Designing a minibinder for a TrmB domain protein

The target is a transcription regulator TrmB N-terminal domain-containing protein from a marine sediment metagenome.

Target sequence: MNNNSEKTMLSEKELKASNALKRLGIPKMENIILLCLFEKEGLTAREIERTADLRQPEVSQSVNALKRKGWIKASSIRKDGKGRPYDRFHLAKSIEEIRADIKGMVQKEIETEKQDMNALYDMLGIET

The starting binder, 85 residues long: SEEEEEEKELAEIEFIAKRTLHRDFESLMDLSEEEGLSKDEIRELARERKEETIEFLSFIGFDEKLLREAYDKYFDKVADFVLSQ

Predicted starting complex, target first:
Amino acid sequence: MNNNSEKTMLSEKELKASNALKRLGIPKMENIILLCLFEKEGLTAREIERTADLRQPEVSQSVNALKRKGWIKASSIRKDGKGRPYDRFHLAKSIEEIRADIKGMVQKEIETEKQDMNALYDMLGIET
Amino acid sequence: SEEEEEEKELAEIEFIAKRTLHRDFESLMDLSEEEGLSKDEIRELARERKEETIEFLSFIGFDEKLLREAYDKYFDKVADFVLSQ
């Protein structure tokens, strides 16, 4: 009721991490969903929508991208064994492994940039 | 060896600090053209982005002490270079 001061479902730390991930080229919506699952696995798409304050199409697209990266997976469950199945989302590997994957992405980007700068300097005859 | 890995981590962290600072200041200069920010305001916003970046890089496994030392070493140098453009 009086929660106008709680406009986001993410902690301040998670929001800062999301902004840094975006600057490193990981889409904001994907990183927000990943952070939600770091906090609690087994969320449904609707729970992700509420927790991350995202709309259904945004959640669907981002979940598919995270699955392609190999960081999350879905399990399908039918309520009472009859209704339509629904998915619950989990981390596909440990948090430590996902952190290492992200660190490796940063290191690879930095190494590529170093090599590009070195190649440019060699072409221009600039050494050191 | 542990010494070789530490030297590689420090060199990597110093490159990261210089690159992210340069990118952040350039981005803030572009924003300033739209919003009319002073150079002092740009520096303060860059400090906020620096804190976010350090927290994230520490979260994914980079050494926070080395990160802060590298950012301290390069913050003003990069600011002076970019803001003098």

The site lies on the target's helices. One part includes K16, A17, A20, L21, R23 and L24, and another runs from I95 to K114, with F38 also contributing. The binder meets it with helices 1 and 2 and the loop after helix 2.

All structures and outcomes here are computed by structure prediction, and none is measured in an assay. Each step swaps binder residues in the current lead, meaning the best design so far, and is compared with that lead.

1. F15->Y changes a helix 1 ring that rests on target I110, E113 and K114. Predicted binding is about the same, so the starting design stays. Tyrosine keeps I110 and K114 but leaves E113, and binder R23 and R49 lose hydrogen bonds to target R23. The added hydroxyl finds no partner in this model.

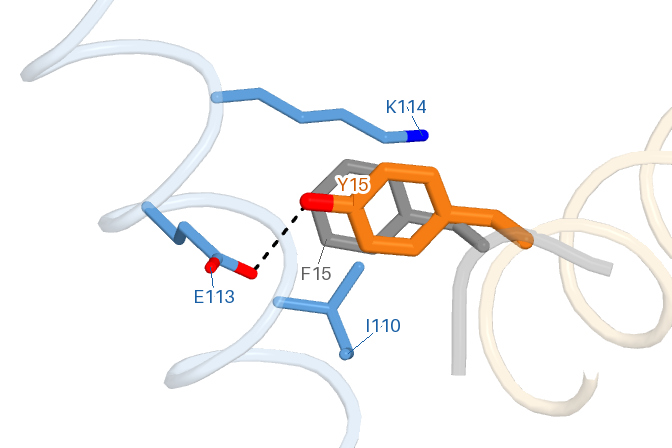
F15->Y beside target I110, E113 and K114, with the old side chain gray, the new one orange and target residues blue. These views use one predicted model apiece and draw its polar contacts as dashes; the text counts only contacts that most of the models share.

2. I16->F and F59->Y come together. Helix 1's I16 touches target I110, and helix 2's F59 lies against target F38 and R99. The pair is predicted to be tolerated, without displacing the lead. F16 adds target L24, while Y59 loses target F38 and binder R23 leaves target R23, so gains and losses may cancel.

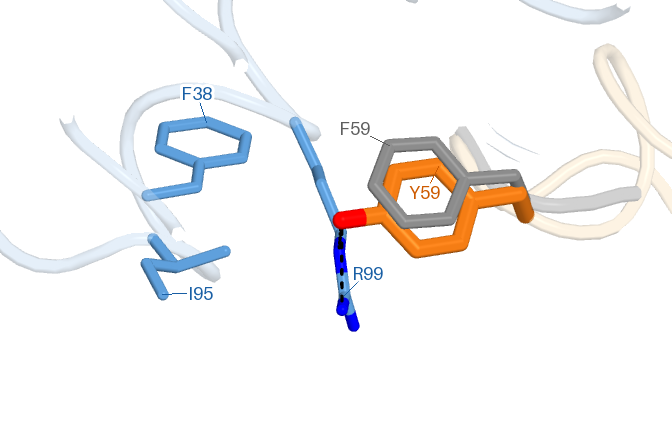
F59->Y with target F38, I95 and R99.

3. A11->L replaces a helix 1 residue that grazes target K114, and F62->M replaces a loop ring seated on target K103, V106 and Q107. Predicted binding is far weaker, and both are dropped. The binder can no longer be placed reliably. Losing the ring or crowding position 11 could be responsible, but this step cannot separate them.

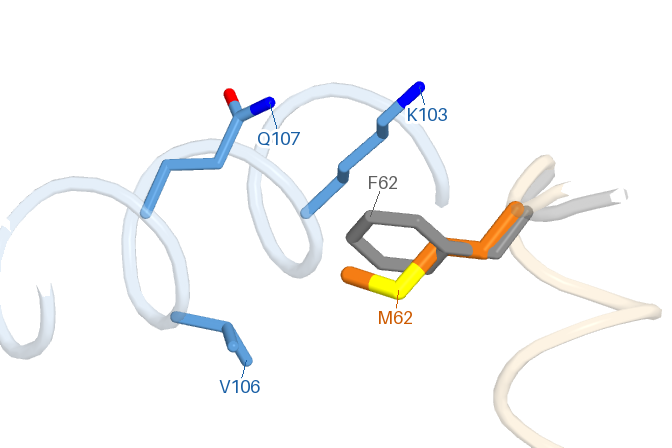
F62->M with target K103, V106 and Q107.

4. E12->Y replaces a helix 1 glutamate that touches and hydrogen-bonds to target Q107. The swap is predicted to be very damaging, so E12 stays. There is no trustworthy bound structure to inspect, though a bulky ring may be a poor substitute in that polar contact.

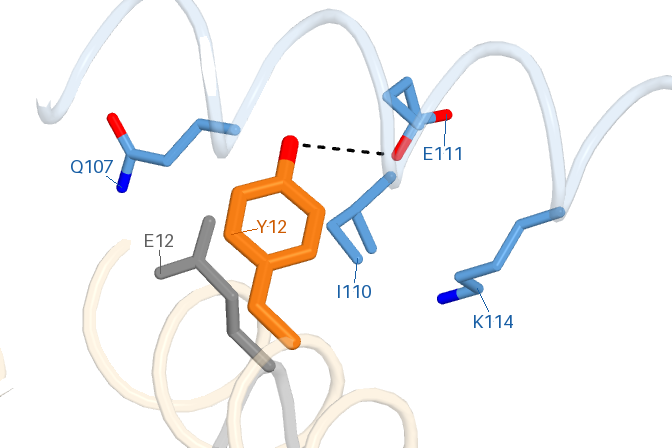
E12->Y with target Q107, I110, E111 and K114.

5. F59->W enlarges the ring on target F38 and R99, while V78->E changes a helix 3 residue with no consistent target contact. This design is predicted to bind more tightly and becomes the current lead. W59 keeps the same partners, and E78 stays off the interface. The broader indole plausibly covers the patch better, although neither swap is tested alone.

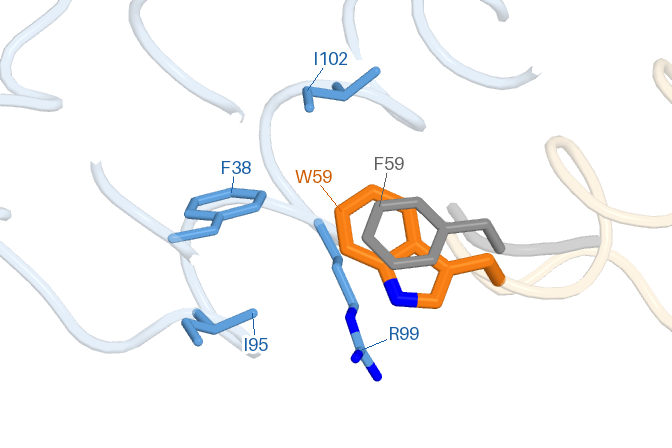
F59->W with target F38, I95, R99 and I102.

6. R19->K alters helix 1's salt bridge to target E113, and R49->Q removes a helix 2 positive charge near target R23. Predicted binding hardly moves, and neither is kept. Lysine preserves the bridge, Q49 makes no lasting contact, and binder T53 loses its hydrogen bond to target R23. That loss might offset any relief from charge repulsion.

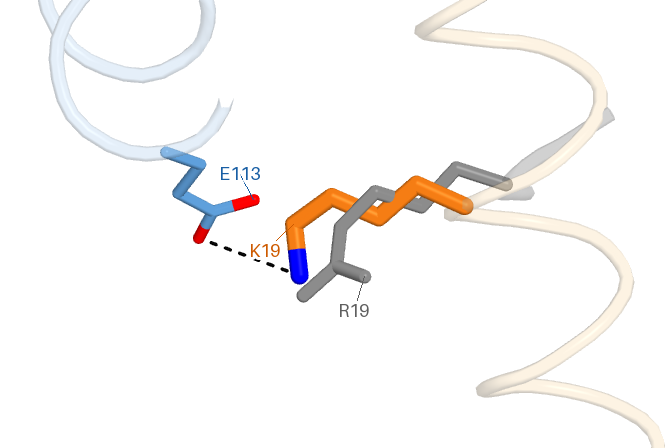
R19->K with target E113.

7. F15->Y is now made in the W59/E78 lead, where F15 still touches target I110, E113 and K114. It is predicted to be tolerated, with no gain, so F15 remains. Tyrosine holds those contacts and hydrogen-bonds to E113, a reminder that an extra modelled bond need not improve a design.

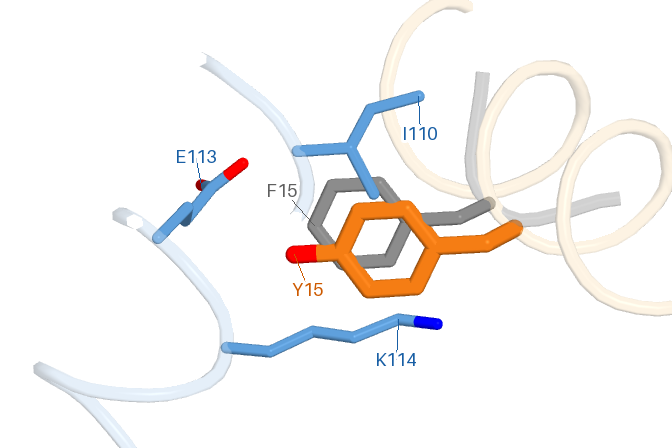
F15->Y with target I110, E113 and K114.

8. E55->Q neutralizes a helix 2 residue that has no regular partner on the target. The result is an equally good predicted binder, and the lead stands. Glutamine finds no partner either, which suggests that this charge matters little.

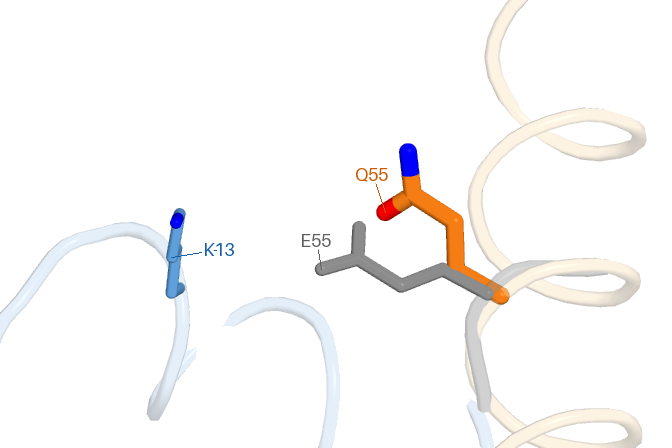
E55->Q with target K13.

9. R49->M puts a nonpolar chain in place of the positive charge near target R23. Predicted binding is essentially unchanged, so arginine stays. Methionine only brushes target R23, and binder I60 picks up target V106. Repulsion between the arginines apparently costs little.

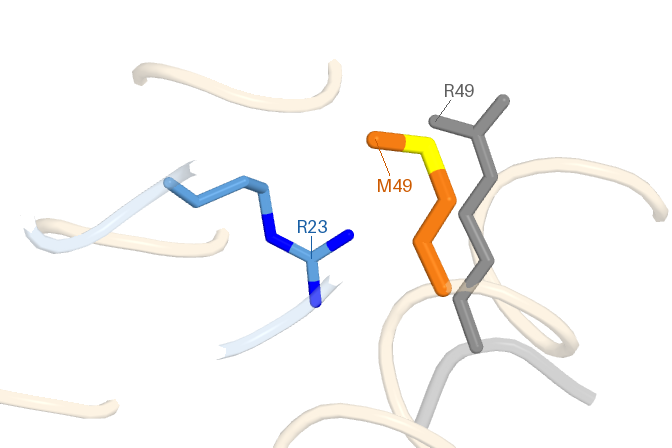
R49->M with target R23.

10. F56->M replaces a helix 2 ring lying on target A20, L21 and L24. The variant is expected to be a stronger binder and takes the lead. Methionine keeps those partners and adds target A17. Binder L57 now reaches target L24, W59 reaches target I95, and R19 forms a salt bridge with target E109, though T53 loses its hydrogen bond. A flexible chain may let the helix settle more closely than a rigid ring does.

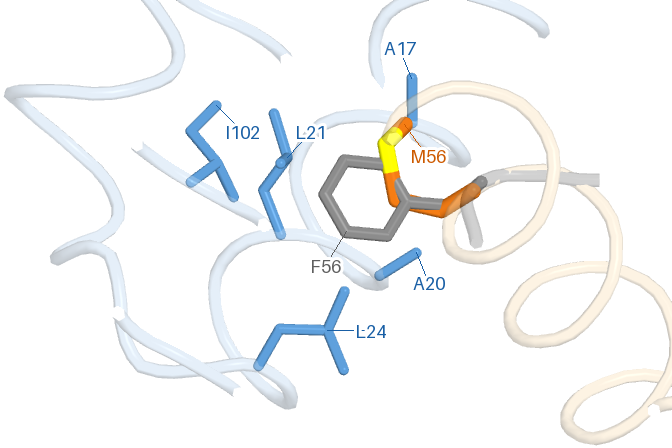
F56->M with target A17, A20, L21, L24 and I102.

11. F15->Y is made in the M56 lead, where F15 contacts target I110, E113, K114 and M117. Predicted binding is stronger, and Y15 is carried forward. Tyrosine gives up M117 but hydrogen-bonds to E113, and binder T53 regains its bond to target R23. The E113 bond also appears in step 7 without benefit, so the gain seems to depend on the fit that M56 provides.

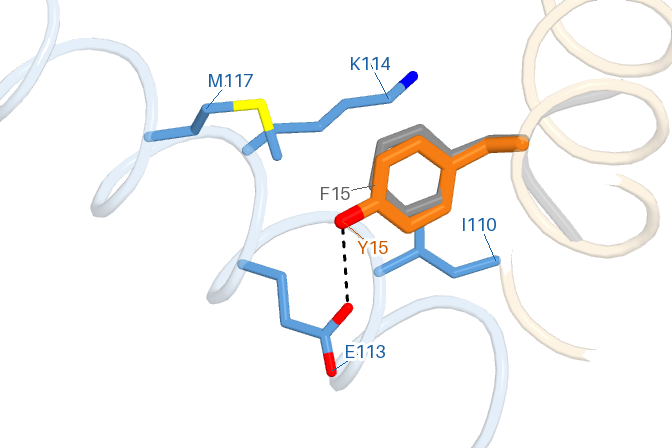
F15->Y with target I110, E113, K114 and M117.

12. R49->Q is made alone, with R49 now leaning on target R23 despite their like charges. This is a poorer predicted binder and is set aside. Glutamine still touches target R23 and adds a backbone hydrogen bond to it, so the contacts do not explain the drop. The contrast with step 6 may reflect the changed lead or the absence of K19.

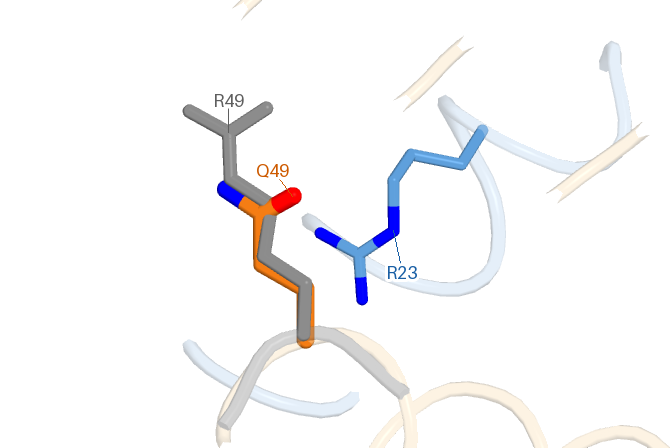
R49->Q with target R23.

13. T53->W replaces the small helix 2 residue that hydrogen-bonds to target R23. The design is predicted to bind far more weakly, and T53 stays. Tryptophan lies against target R23 and L24 without that bond. Binder E55 gains target K13, but binder I16, R19 and W59 lose target V106, E109 and I95, respectively. Such scattered losses suggest that the bulk shifts the whole binder.

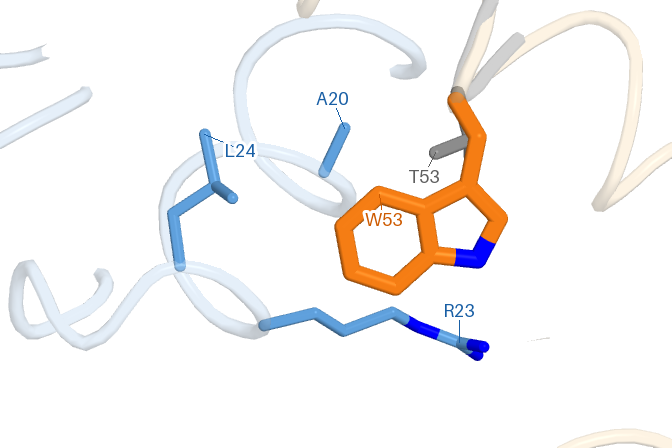
T53->W with target A20, R23 and L24.

14. E52->Q neutralizes a helix 2 glutamate that touches target K16 and forms a salt bridge with target R23. It is predicted to be strongly damaging and is discarded. Glutamine manages only a hydrogen bond to that arginine, while binder I16 loses target V106 and W59 loses target I95. Since the side chain's size barely changes, the missing charge is the likely cause.

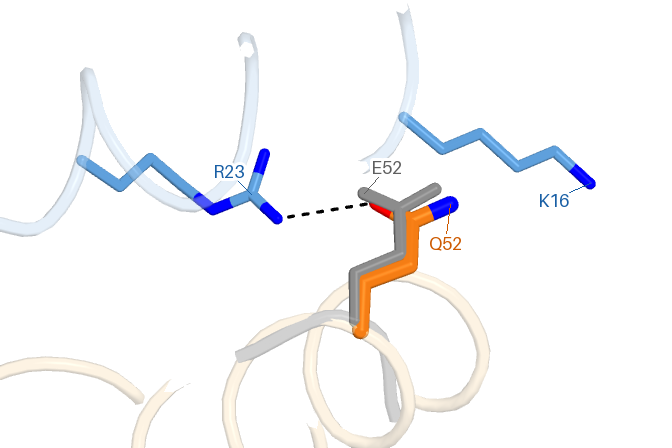
E52->Q with target K16 and R23.

15. E52->V removes the same glutamate from target K16 and R23, and I60->V shortens a helix 2 residue resting on target I102 and K103. Predicted binding is much weaker, so the lead holds. V52 merely grazes target A20, V60 keeps its partners and adds target L24, and binder I16 loses target V106. Step 14 points to the lost salt bridge, though V60 may contribute.

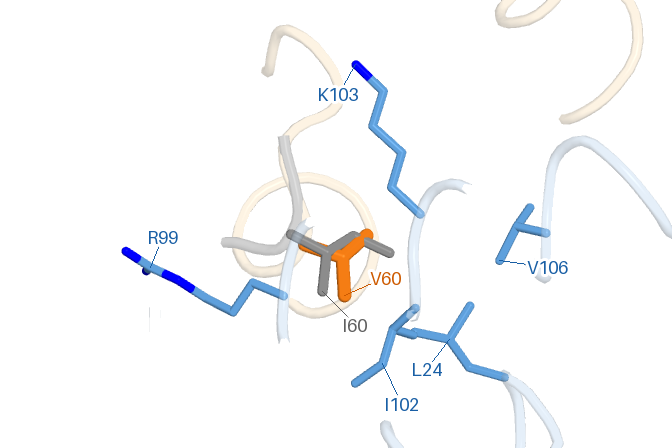
I60->V with target L24, R99, I102, K103 and V106.

16. Y15->M replaces the ring that covers target I110, E113 and K114 and hydrogen-bonds to E113. The swap is predicted to be tolerated but is not adopted. Methionine touches only I110 and K114, again suggesting that the hydrogen bond alone does not account for step 11.

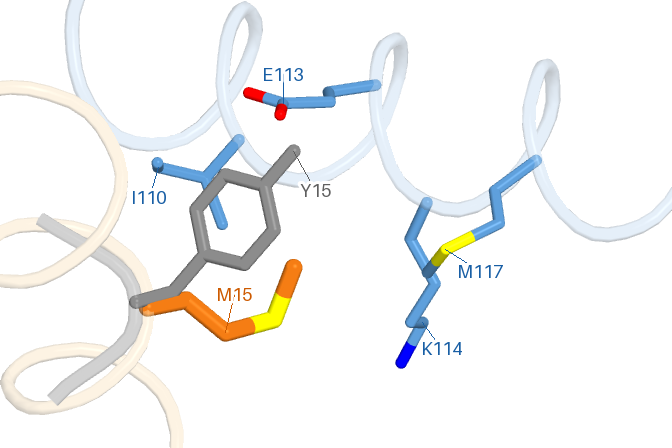
Y15->M with target I110, E113, K114 and M117.

17. E12->D shortens the acid bonded to target Q107, and Y15->W enlarges the ring on target I110, E113 and K114. The result is expected to be a far weaker binder, and neither swap is kept. W15 retains tyrosine's contacts, whereas D12 leaves Q107 for target I110 and a salt bridge with K114, close to the target's negative E111. Binder E9 also pairs with target K103, and R49 no longer rests on target R23. The lost Q107 bond and new repulsion are plausible causes, but tryptophan's bulk cannot be excluded.

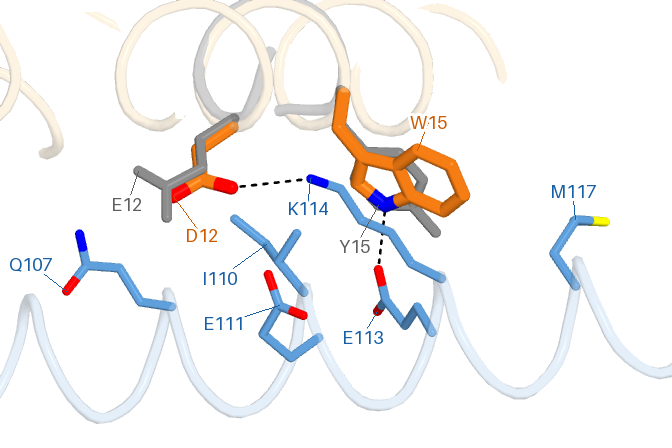
Y15->W and E12->D with target Q107, I110, E111, E113, K114 and M117.

The best design overall is the lead from step 11, carrying F15->Y, F56->M, F59->W and V78->E. It is a far better predicted binder than the start, and its interface is modelled with confidence.

Final sequence: SEEEEEEKELAEIEYIAKRTLHRDFESLMDLSEEEGLSKDEIRELARERKEETIEMLSWIGFDEKLLREAYDKYFDKEADFVLSQ

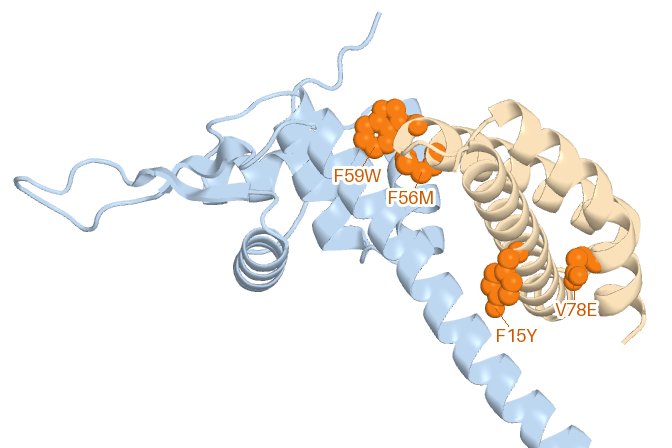
The final complex, with the target pale blue, the binder pale orange and the side chains that differ from the start as orange spheres.

For this target, the predictions favor a hydrophobic face on binder helix 2 and the following loop. Flexible M56 suits target A17, A20, L21 and L24. A large aromatic at 59 covers target F38, I95 and R99, although its gain is only seen together with E78. Binder I60 and F62 cover the target stretch from I102 to Q107.

Around that face, they favor a negative charge at binder 52 and a small hydrogen-bonding residue at 53, both facing target R23. On helix 1, they favor glutamate at 12 for target Q107 and tyrosine or methionine at 15 over target I110 and K114. Either arginine or lysine at 19 can pair with target E113.

The swaps to avoid, by these predictions, are neutralizing E52 and putting a bulky ring at 12 or 53, along with the pairs A11->L with F62->M and E12->D with Y15->W. Removing the apparent charge clash at binder R49 brings no predicted benefit, and glutamine there is predicted to be damaging in the final design.